# Designing a helical minibinder against a DUF2383 protein

How does a binder grip a surface crowded with charged and polar side chains? Water already serves these groups well, so a partner that covers them must offer something in return. This is the problem posed by a largely helical site on a DUF2383 domain-containing protein from Pseudomonadota, where acids, amides and arginines surround a few nonpolar and aromatic residues.

Target sequence: MTKENRPSADTNPDASTAAPSAPRVVDVLNELLETTREAEFGFQACADEAAAARLQEVFYHRAEQCQQAADELVRLIWRFGGSPAEGDAASGALHRGWVHIKGAVGADTDLSMLEECERREDAAVARYREALAQNLPPEVRSFVERQAQCAQRNHDQIGDLRSEASSRG

Starting minibinder, 86 residues: DDDDDDDDDDSSSSYWMRSYARQIRQIEANLEDARSELAEVEAALDDDDDEGREEREREAKQLRGLIKYFKKRLERLLKYMRRRLQ

Co-folded model of the target and the binder:
């Protein structure tokens, strides 16, 4: 029997934050790991395919941030007694949209990449914020808050670049 | 056409090679850290009594898993880089 129930009726928040269930924390971290690895792969692919050097730079930088975040997530999962969900991470992260971007070539694909990346970062921000609704240890919560902020900033930067690109057409 | 002044100066080859190199170095640093930690845990296992051995065996297993994970990531990244160079 897992201790995932919501004792919000008679418990104060300190009971929830004092003893988060390690299996629950591992489940949350593995969901975020999948999201983060999907983003890492997707931004790497977009960077490889982008025609404009500015877009290449933005996408590579984000892929590198995602790599660092994924590596930290893996360490956190081990620390809480879990193991990183291995499934076929590449195929799971390849969700058909990122694979579609990897097949595109040429300058006309930059706007399509920006639109897809913007949608993907918006979804990633939502995933990180959903995780913050869980009972998380303070260290994990601080890390996830930082990743949500990074994803939000990248989303906003991509949105600005997308607006610039679409105003030409 | 003034919208076409996004310079495609050849920094794109510089960006992808620099990015892949940074990513490789990060994974290699993670591998080095994990291997170093495993060596320490294994040394303590050899000197340890039975009381702490089960905990350190669990830790060693986790570190071997972590090393295997980062090796797979490195192999994937090197494969991408090799393909790009062809």
């Amino acid at each position: 029997m897992t201790k995932e129930n919501r004792p919000s009726a008679d418990t104060n928040p300190d009971a929830s934050t004092a003893a988060p269930s390690a299996p629950r924390v591992v489940d949350v971290l593995n969901e975020l790991l999948e999201t983060t690895r999907e983003a890492e792969f997707g931004f790497q692919a977009c960077a490889d395919e982008a025609a404009a050097a500015r877009l290449q730079e933005v996408f590579y930088h984000r892929a590198e941030q995602c790599q660092q975040a994924a590596d930290e997530l893996v360490r956190l999962i081990w620390r809480f007694g879990g193991s990183p969900a291995e499934g076929d991470a590449a195929s799971g992260a390849l969700h058909r949209g990122w694979v579609h971007i990897k097949g595109a070539v040429g300058a006309d694909t930059d706007l399509s990449m920006l639109e897809e990346c913007e949608r993907r970062e918006d979804a990633a921000v939502a995933r990180y914020r959903e995780a913050l609704a869980q009972n998380l240890p303070p260290e994990v919560r601080s890390f996830v808050e930082r990743q949500a902020q990074c994803a939000q900033r990248n989303h906003d930067q991509i949105g600005d670049l997308r607006s610039e690109a679409s105003s030409r057409g | 056409d003034d919208d076409d002044d996004d310079d495609d100066d050849d920094s794109s080859s510089s960006y992808w090679m620099r990015s892949y190199a940074r990513q490789i170095r990060q994974i290699e640093a993670n591998l080095e850290d994990a291997r170093s930690e495993l060596a320490e845990v294994e040394a303590a296992l050899d000197d340890d009594d039975d009381e702490g051995r089960e905990e350190r065996e669990r830790e060693a297993k986790q570190l071997r898993g972590l090393i295997k994970y980062f090796k797979k990531r490195l192999e994937r990244l090197l494969k991408y880089m090799r393909r790009r160079l062809q």

All structures and shifts in binding here are computed, and none has been confirmed by measurement. Each round alters the parent, meaning the best design so far, and is judged against it. Changes always refer to binder residues.

## Round 1

What does Y15I do to binding? It is predicted to improve it.

In the binder's first helix, Tyr15 hydrogen-bonds to target Glu57 and rests against Glu57 and Tyr60. Isoleucine gives up the hydrogen bond but keeps both neighbours and adds target Ala53 and Gln56. Its compact, branched shape probably fits this patch better. Elsewhere, binder Tyr20, Ile27 and Tyr80 gain contacts with target Tyr60, Gln67 and Asp48, respectively. Y15I is carried forward.

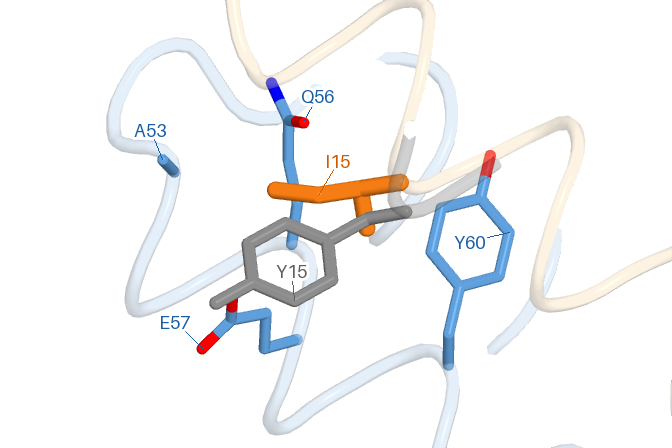
Y15I, with the old side chain in gray, the new one in orange, and target Ala53, Gln56, Glu57 and Tyr60 in blue. These views use one predicted model apiece and draw its polar contacts as dashes; the text goes by what most predictions agree on, which may be fewer bonds.

## Round 2

How would you characterise the effect of Q62I? Neutral: predicted binding is essentially unaltered.

Gln62, in the binder's second helix, lies against target Trp78, and isoleucine does the same. Neither the more hydrophobic side chain nor a new hydrogen bond from binder Tyr69 to target Asp71 brings a net gain. The parent keeps Gln62.

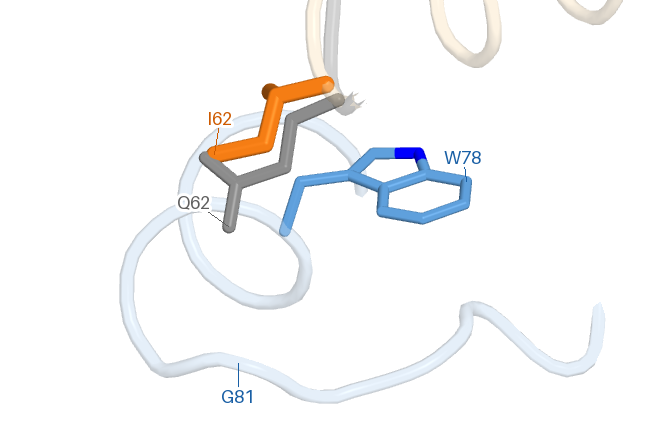
Q62I beside target Trp78 and Gly81.

## Round 3

Does I15W compromise binding? Yes, binding is predicted to weaken.

Tryptophan still meets target Glu57 and Tyr60 but loses isoleucine's contacts with Ala53 and Gln56. It resembles the original tyrosine in this, suggesting that shape matters more here than nonpolar bulk. Ile15 stays.

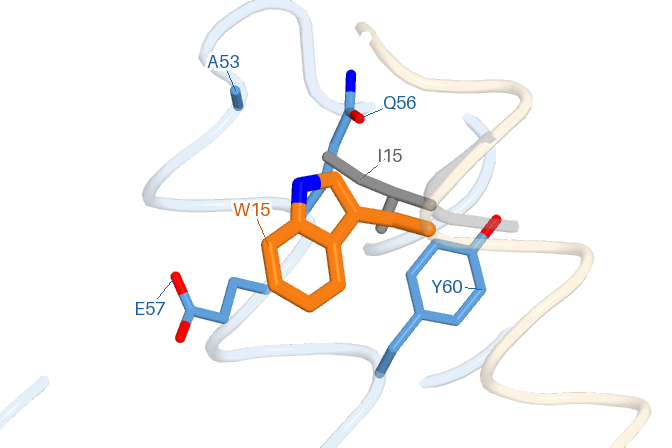
I15W with target Ala53, Gln56, Glu57 and Tyr60.

## Round 4

What happens to predicted affinity with Y80L? It holds steady.

Tyr80, in the binder's second helix, hydrogen-bonds to target Asp48, whereas leucine makes no lasting contact. That bond appears dispensable, perhaps because binder Tyr20 and Arg84 also engage Asp48. Binder Asn30 gains a backbone hydrogen bond with target Arg75, but the change is not kept.

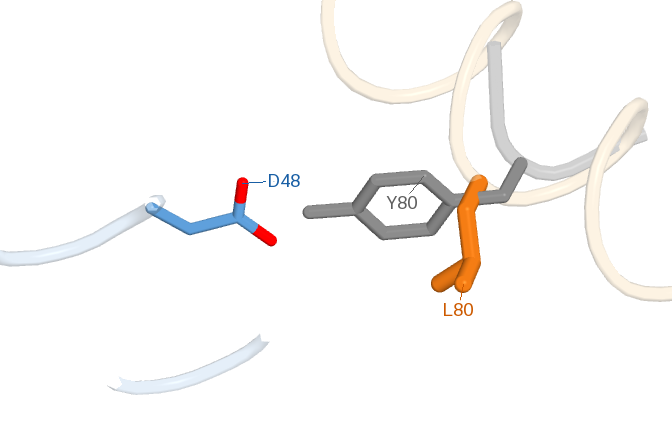
Y80L near target Asp48.

## Round 5

What do I15F, G65R, Y69F and F70W together do to binding? They are predicted to impair it severely.

Phe15 lacks isoleucine's contact with target Ala53. In the binder's second helix, Arg65 leans on target Trp78, which glycine only grazed. Phe69 keeps target Val74 and adds Pro84, while Trp70 keeps target Asp71 and trades Arg75 for Val74. Binder Tyr20, Ile27 and Leu66 all lose packing. The added bulk may unsettle the fit, but no single change can be blamed, and none is kept.

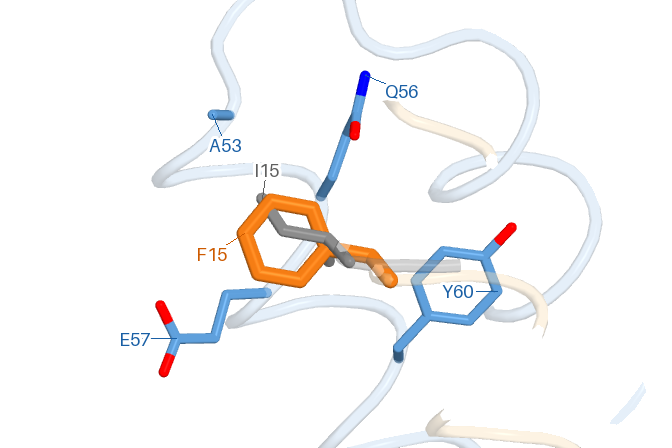
I15F with target Ala53, Gln56, Glu57 and Tyr60.

## Round 6

What kind of effect does R84K have? A neutral one, with modelled binding about the same.

Near the end of the binder's second helix, Arg84 packs against target Asp48 and forms a salt bridge with it. Lysine preserves both interactions, so either positive side chain seems adequate. The parent retains arginine.

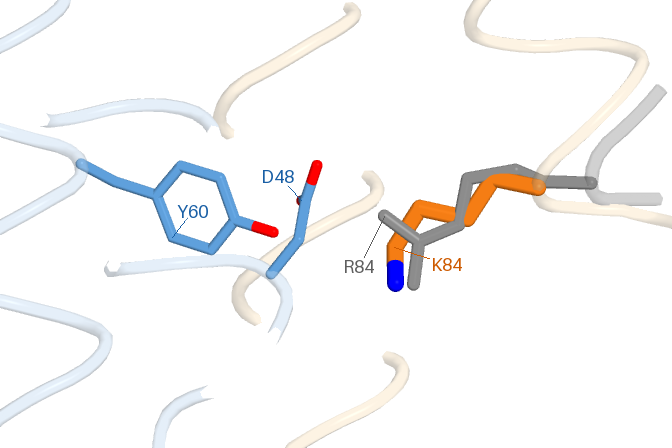
R84K with target Asp48 and Tyr60.

## Round 7

Is binding compromised by I15E? Yes, according to the prediction.

Of the target patch covered by isoleucine, glutamate touches only Glu57, placing two negative charges close together. Repulsion and lost packing probably both contribute. Ile15 is retained.

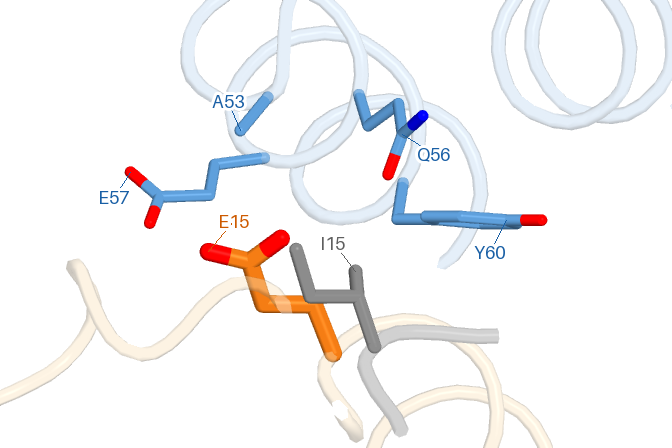
I15E with target Ala53, Gln56, Glu57 and Tyr60.

## Round 8

How does predicted affinity respond to Y20R? It stays about level.

Tyr20, in the binder's first helix, hydrogen-bonds to target Gln44 and Asp48 and lies against Gln44 and Tyr60. Arginine keeps only the Tyr60 contact, and binder Gln23 and Ile27 lose some packing. There may be compensation, since Gln23 gains a hydrogen bond to target Gln67 and binder Arg76 forms a salt bridge with target Asp88. The parent is unchanged.

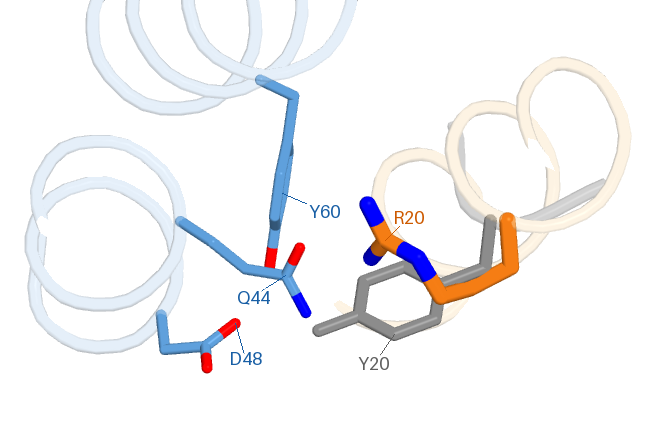
Y20R with target Gln44, Asp48 and Tyr60.

## Round 9

What does N30D mean for binding? It is expected to impair it.

Asn30, in the binder's first helix, hydrogen-bonds to target Asp71 and Arg75. An amide suits that pair because it can both donate and accept hydrogen bonds. Aspartate has nearly the same shape, yet loses both bonds and sets a negative charge beside Asp71, which likely explains the drop. Asn30 stays.

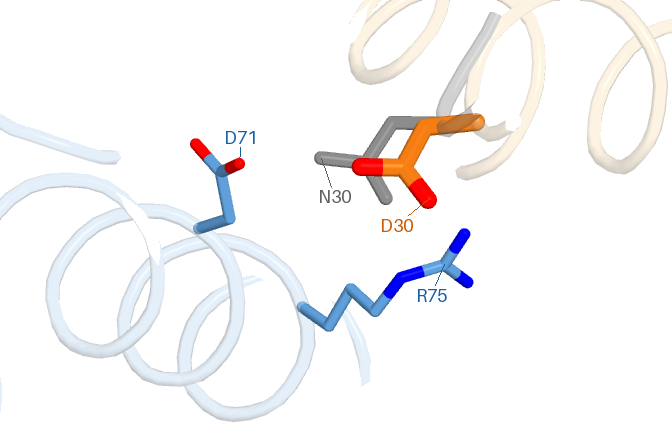
N30D with target Asp71 and Arg75.

## Round 10

How would you characterise the combination of S19W, Q62W, Y69V and R73K? Very unfavourable: predicted binding suffers greatly.

In the parent, Ser19 touches target Tyr60 and hydrogen-bonds to Glu64. Binder Gln62 and Tyr69 rest on target Trp78 and Val74, respectively, and binder Arg73 forms salt bridges with target Glu40 and Asp71. The variant cannot be placed reliably on the target, so there are no new contacts to explain the loss. Crowding by tryptophan at position 19 is one untested possibility. All four changes are dropped.

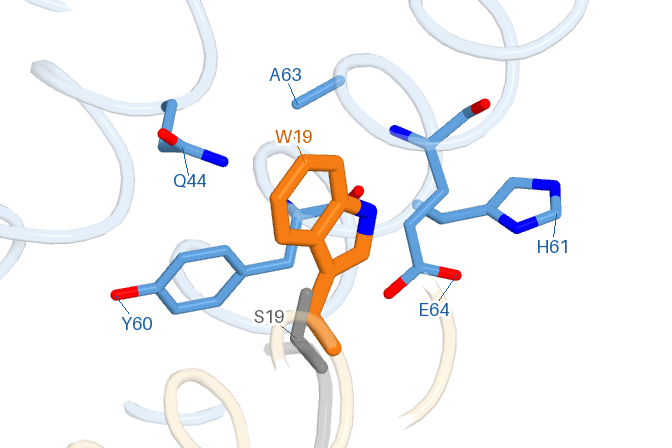
S19W, overlaid on the parent's pose, with target Gln44, Tyr60, His61, Ala63 and Glu64.

## Round 11

Does R22Y compromise binding? No, predicted binding is intact.

Arg22, in the binder's first helix, forms a salt bridge with target Glu64. Tyrosine keeps the packing against Glu64 and replaces the charge pair with a hydrogen bond to target Gln68. The trade looks roughly even, and Arg22 remains.

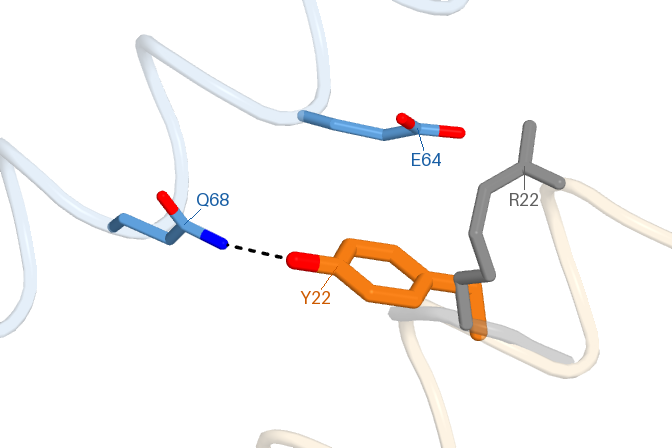
R22Y with target Glu64 and Gln68.

## Round 12

Where does S11L take predicted affinity? It leaves it much as it was.

Ser11, in the loop before the binder's first helix, only brushes target Ala53. Leucine makes fuller contact, while binder Arg22 loses its packing against target Glu64. A contact from a potentially mobile loop may be worth little. The change is not adopted.

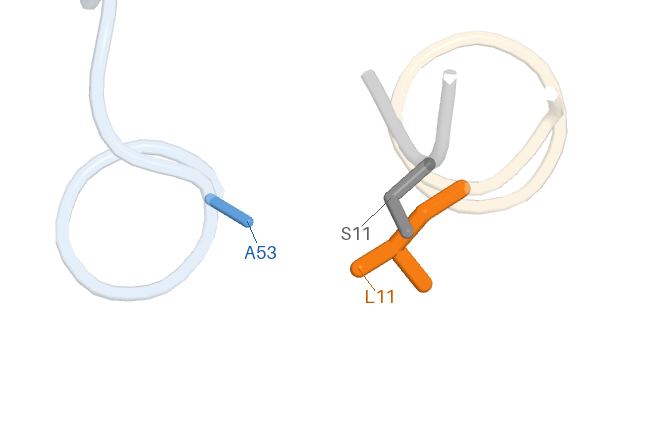
S11L beside target Ala53.

## Round 13

What do D7N, Q23R, I27A and Y80L together do to binding? They are predicted to improve it.

In the binder's first helix, Arg23 preserves glutamine's contacts with target Gln44, Glu64 and Gln67, adding a salt bridge to Glu40 and a further hydrogen bond to Gln67. One turn along, Ala27 largely gives up isoleucine's packing against that same Gln67. Binder Leu80 loses the hydrogen bond to target Asp48, and loop position 7 has no lasting contact before or after.

Elsewhere, binder Tyr69 gains a hydrogen bond to target Asp71, and binder Arg73 no longer sits near the like charge of target Arg37, although binder Tyr20 loses its bond to target Gln44. Arg23 is a tempting explanation, but this round does not isolate it. All four changes enter the parent.

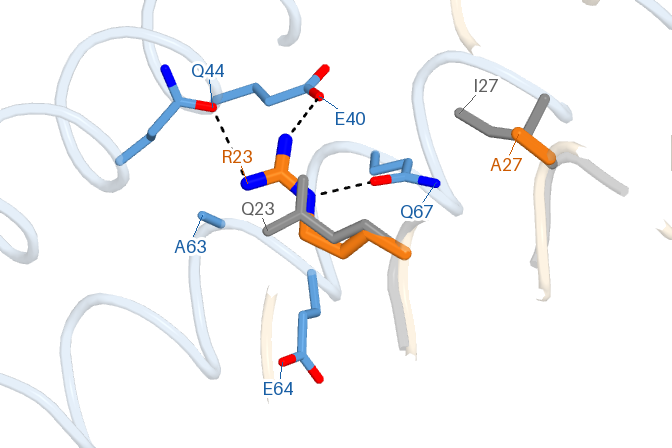
Q23R and I27A with target Glu40, Gln44, Ala63, Glu64 and Gln67.

## Round 14

What kind of effect comes from N30D, L66M, Y69L and R84V? A strongly unfavourable one: computed binding is far weaker.

In the parent, Asn30, Leu66 and Tyr69 together engage target Asp71, Val74, Arg75 and Trp78, while binder Arg84 pairs with target Asp48. No trustworthy arrangement emerges for the variant. N30D was harmful alone, leucine lacks tyrosine's hydroxyl, and valine cannot form a salt bridge, but each one's share of the loss is unknown. The parent stands.

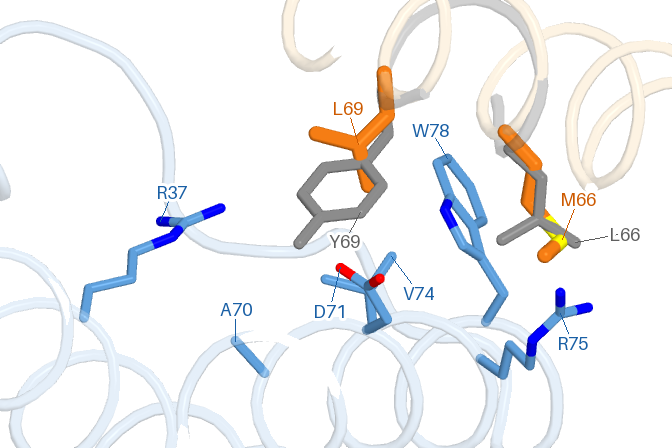
Y69L and L66M, overlaid on the parent's pose, with target Arg37, Ala70, Asp71, Val74, Arg75 and Trp78.

## Round 15

Do R23Q, E28L, A34S and Q62E compromise binding? No, it is predicted to remain about the same.

Binder Gln23 keeps hydrogen bonds to target Gln44 and Gln67, but both position 23 and binder Arg73 lose their salt bridges to target Glu40. Binder Glu62 still rests on target Trp78, without glutamine's bond to its backbone. First-helix positions 28 and 34 make no steady contact in either form. A new salt bridge from binder Lys68 to target Glu86 may offset the losses, and the result cautions against crediting Arg23 alone for round 13. These changes are not kept.

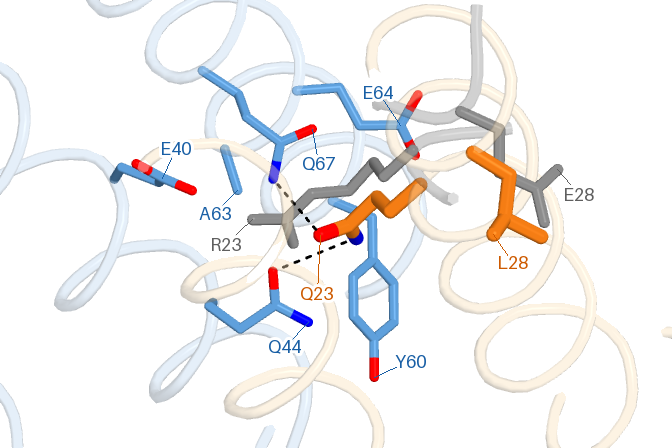
R23Q and E28L with target Glu40, Gln44, Tyr60, Ala63, Glu64 and Gln67.

## What this target wants

The best design comes from round 13 and carries D7N, Y15I, Q23R, I27A and Y80L. It is predicted to bind far better than the start, with a confidently modelled interface.

Final sequence: DDDDDDNDDDSSSSIWMRSYARRIRQAEANLEDARSELAEVEAALDDDDDEGREEREREAKQLRGLIKYFKKRLERLLKLMRRRLQ

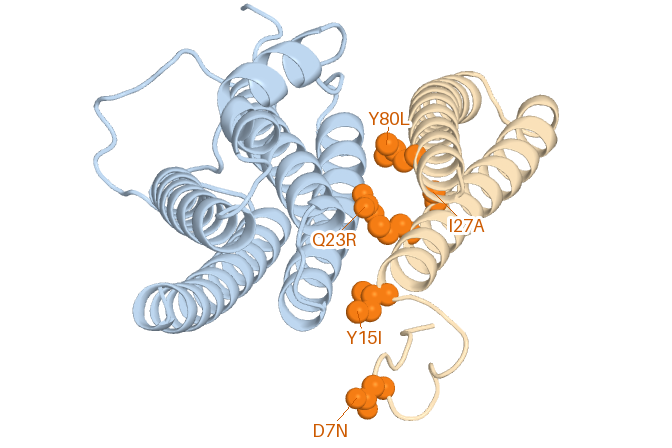
The final complex, with the target in pale blue, the binder in pale orange, and side chains that differ from the start as orange spheres.

The predictions most clearly favour a compact, branched hydrophobic residue at binder position 15, against target Ala53, Gln56, Glu57 and Tyr60, and a neutral amide at position 30, bridging target Asp71 and Arg75. They also favour the set containing Arg23 and Ala27, though glutamine can serve at 23 in some combinations.

In the binder's second helix, the favoured design places Leu66, Tyr69 and Phe70 over the target stretch from Asp71 to Trp78. Positive side chains meet the target's acids: binder Lys72 pairs with Glu86, Arg73 with Glu40 and Asp71, and arginine or lysine at 84 with Asp48. Of these positions, only 84 is tested alone. Binder positions 11, 20, 22, 62 and 80 tolerate the single changes tried, without predicted gain.

The predictions argue against large aromatic rings at 15 and against acidic residues at 15 or 30, where they face the target's own acids. They also counsel caution in replacing several second-helix contact residues at once, since every combination that does so fares far worse.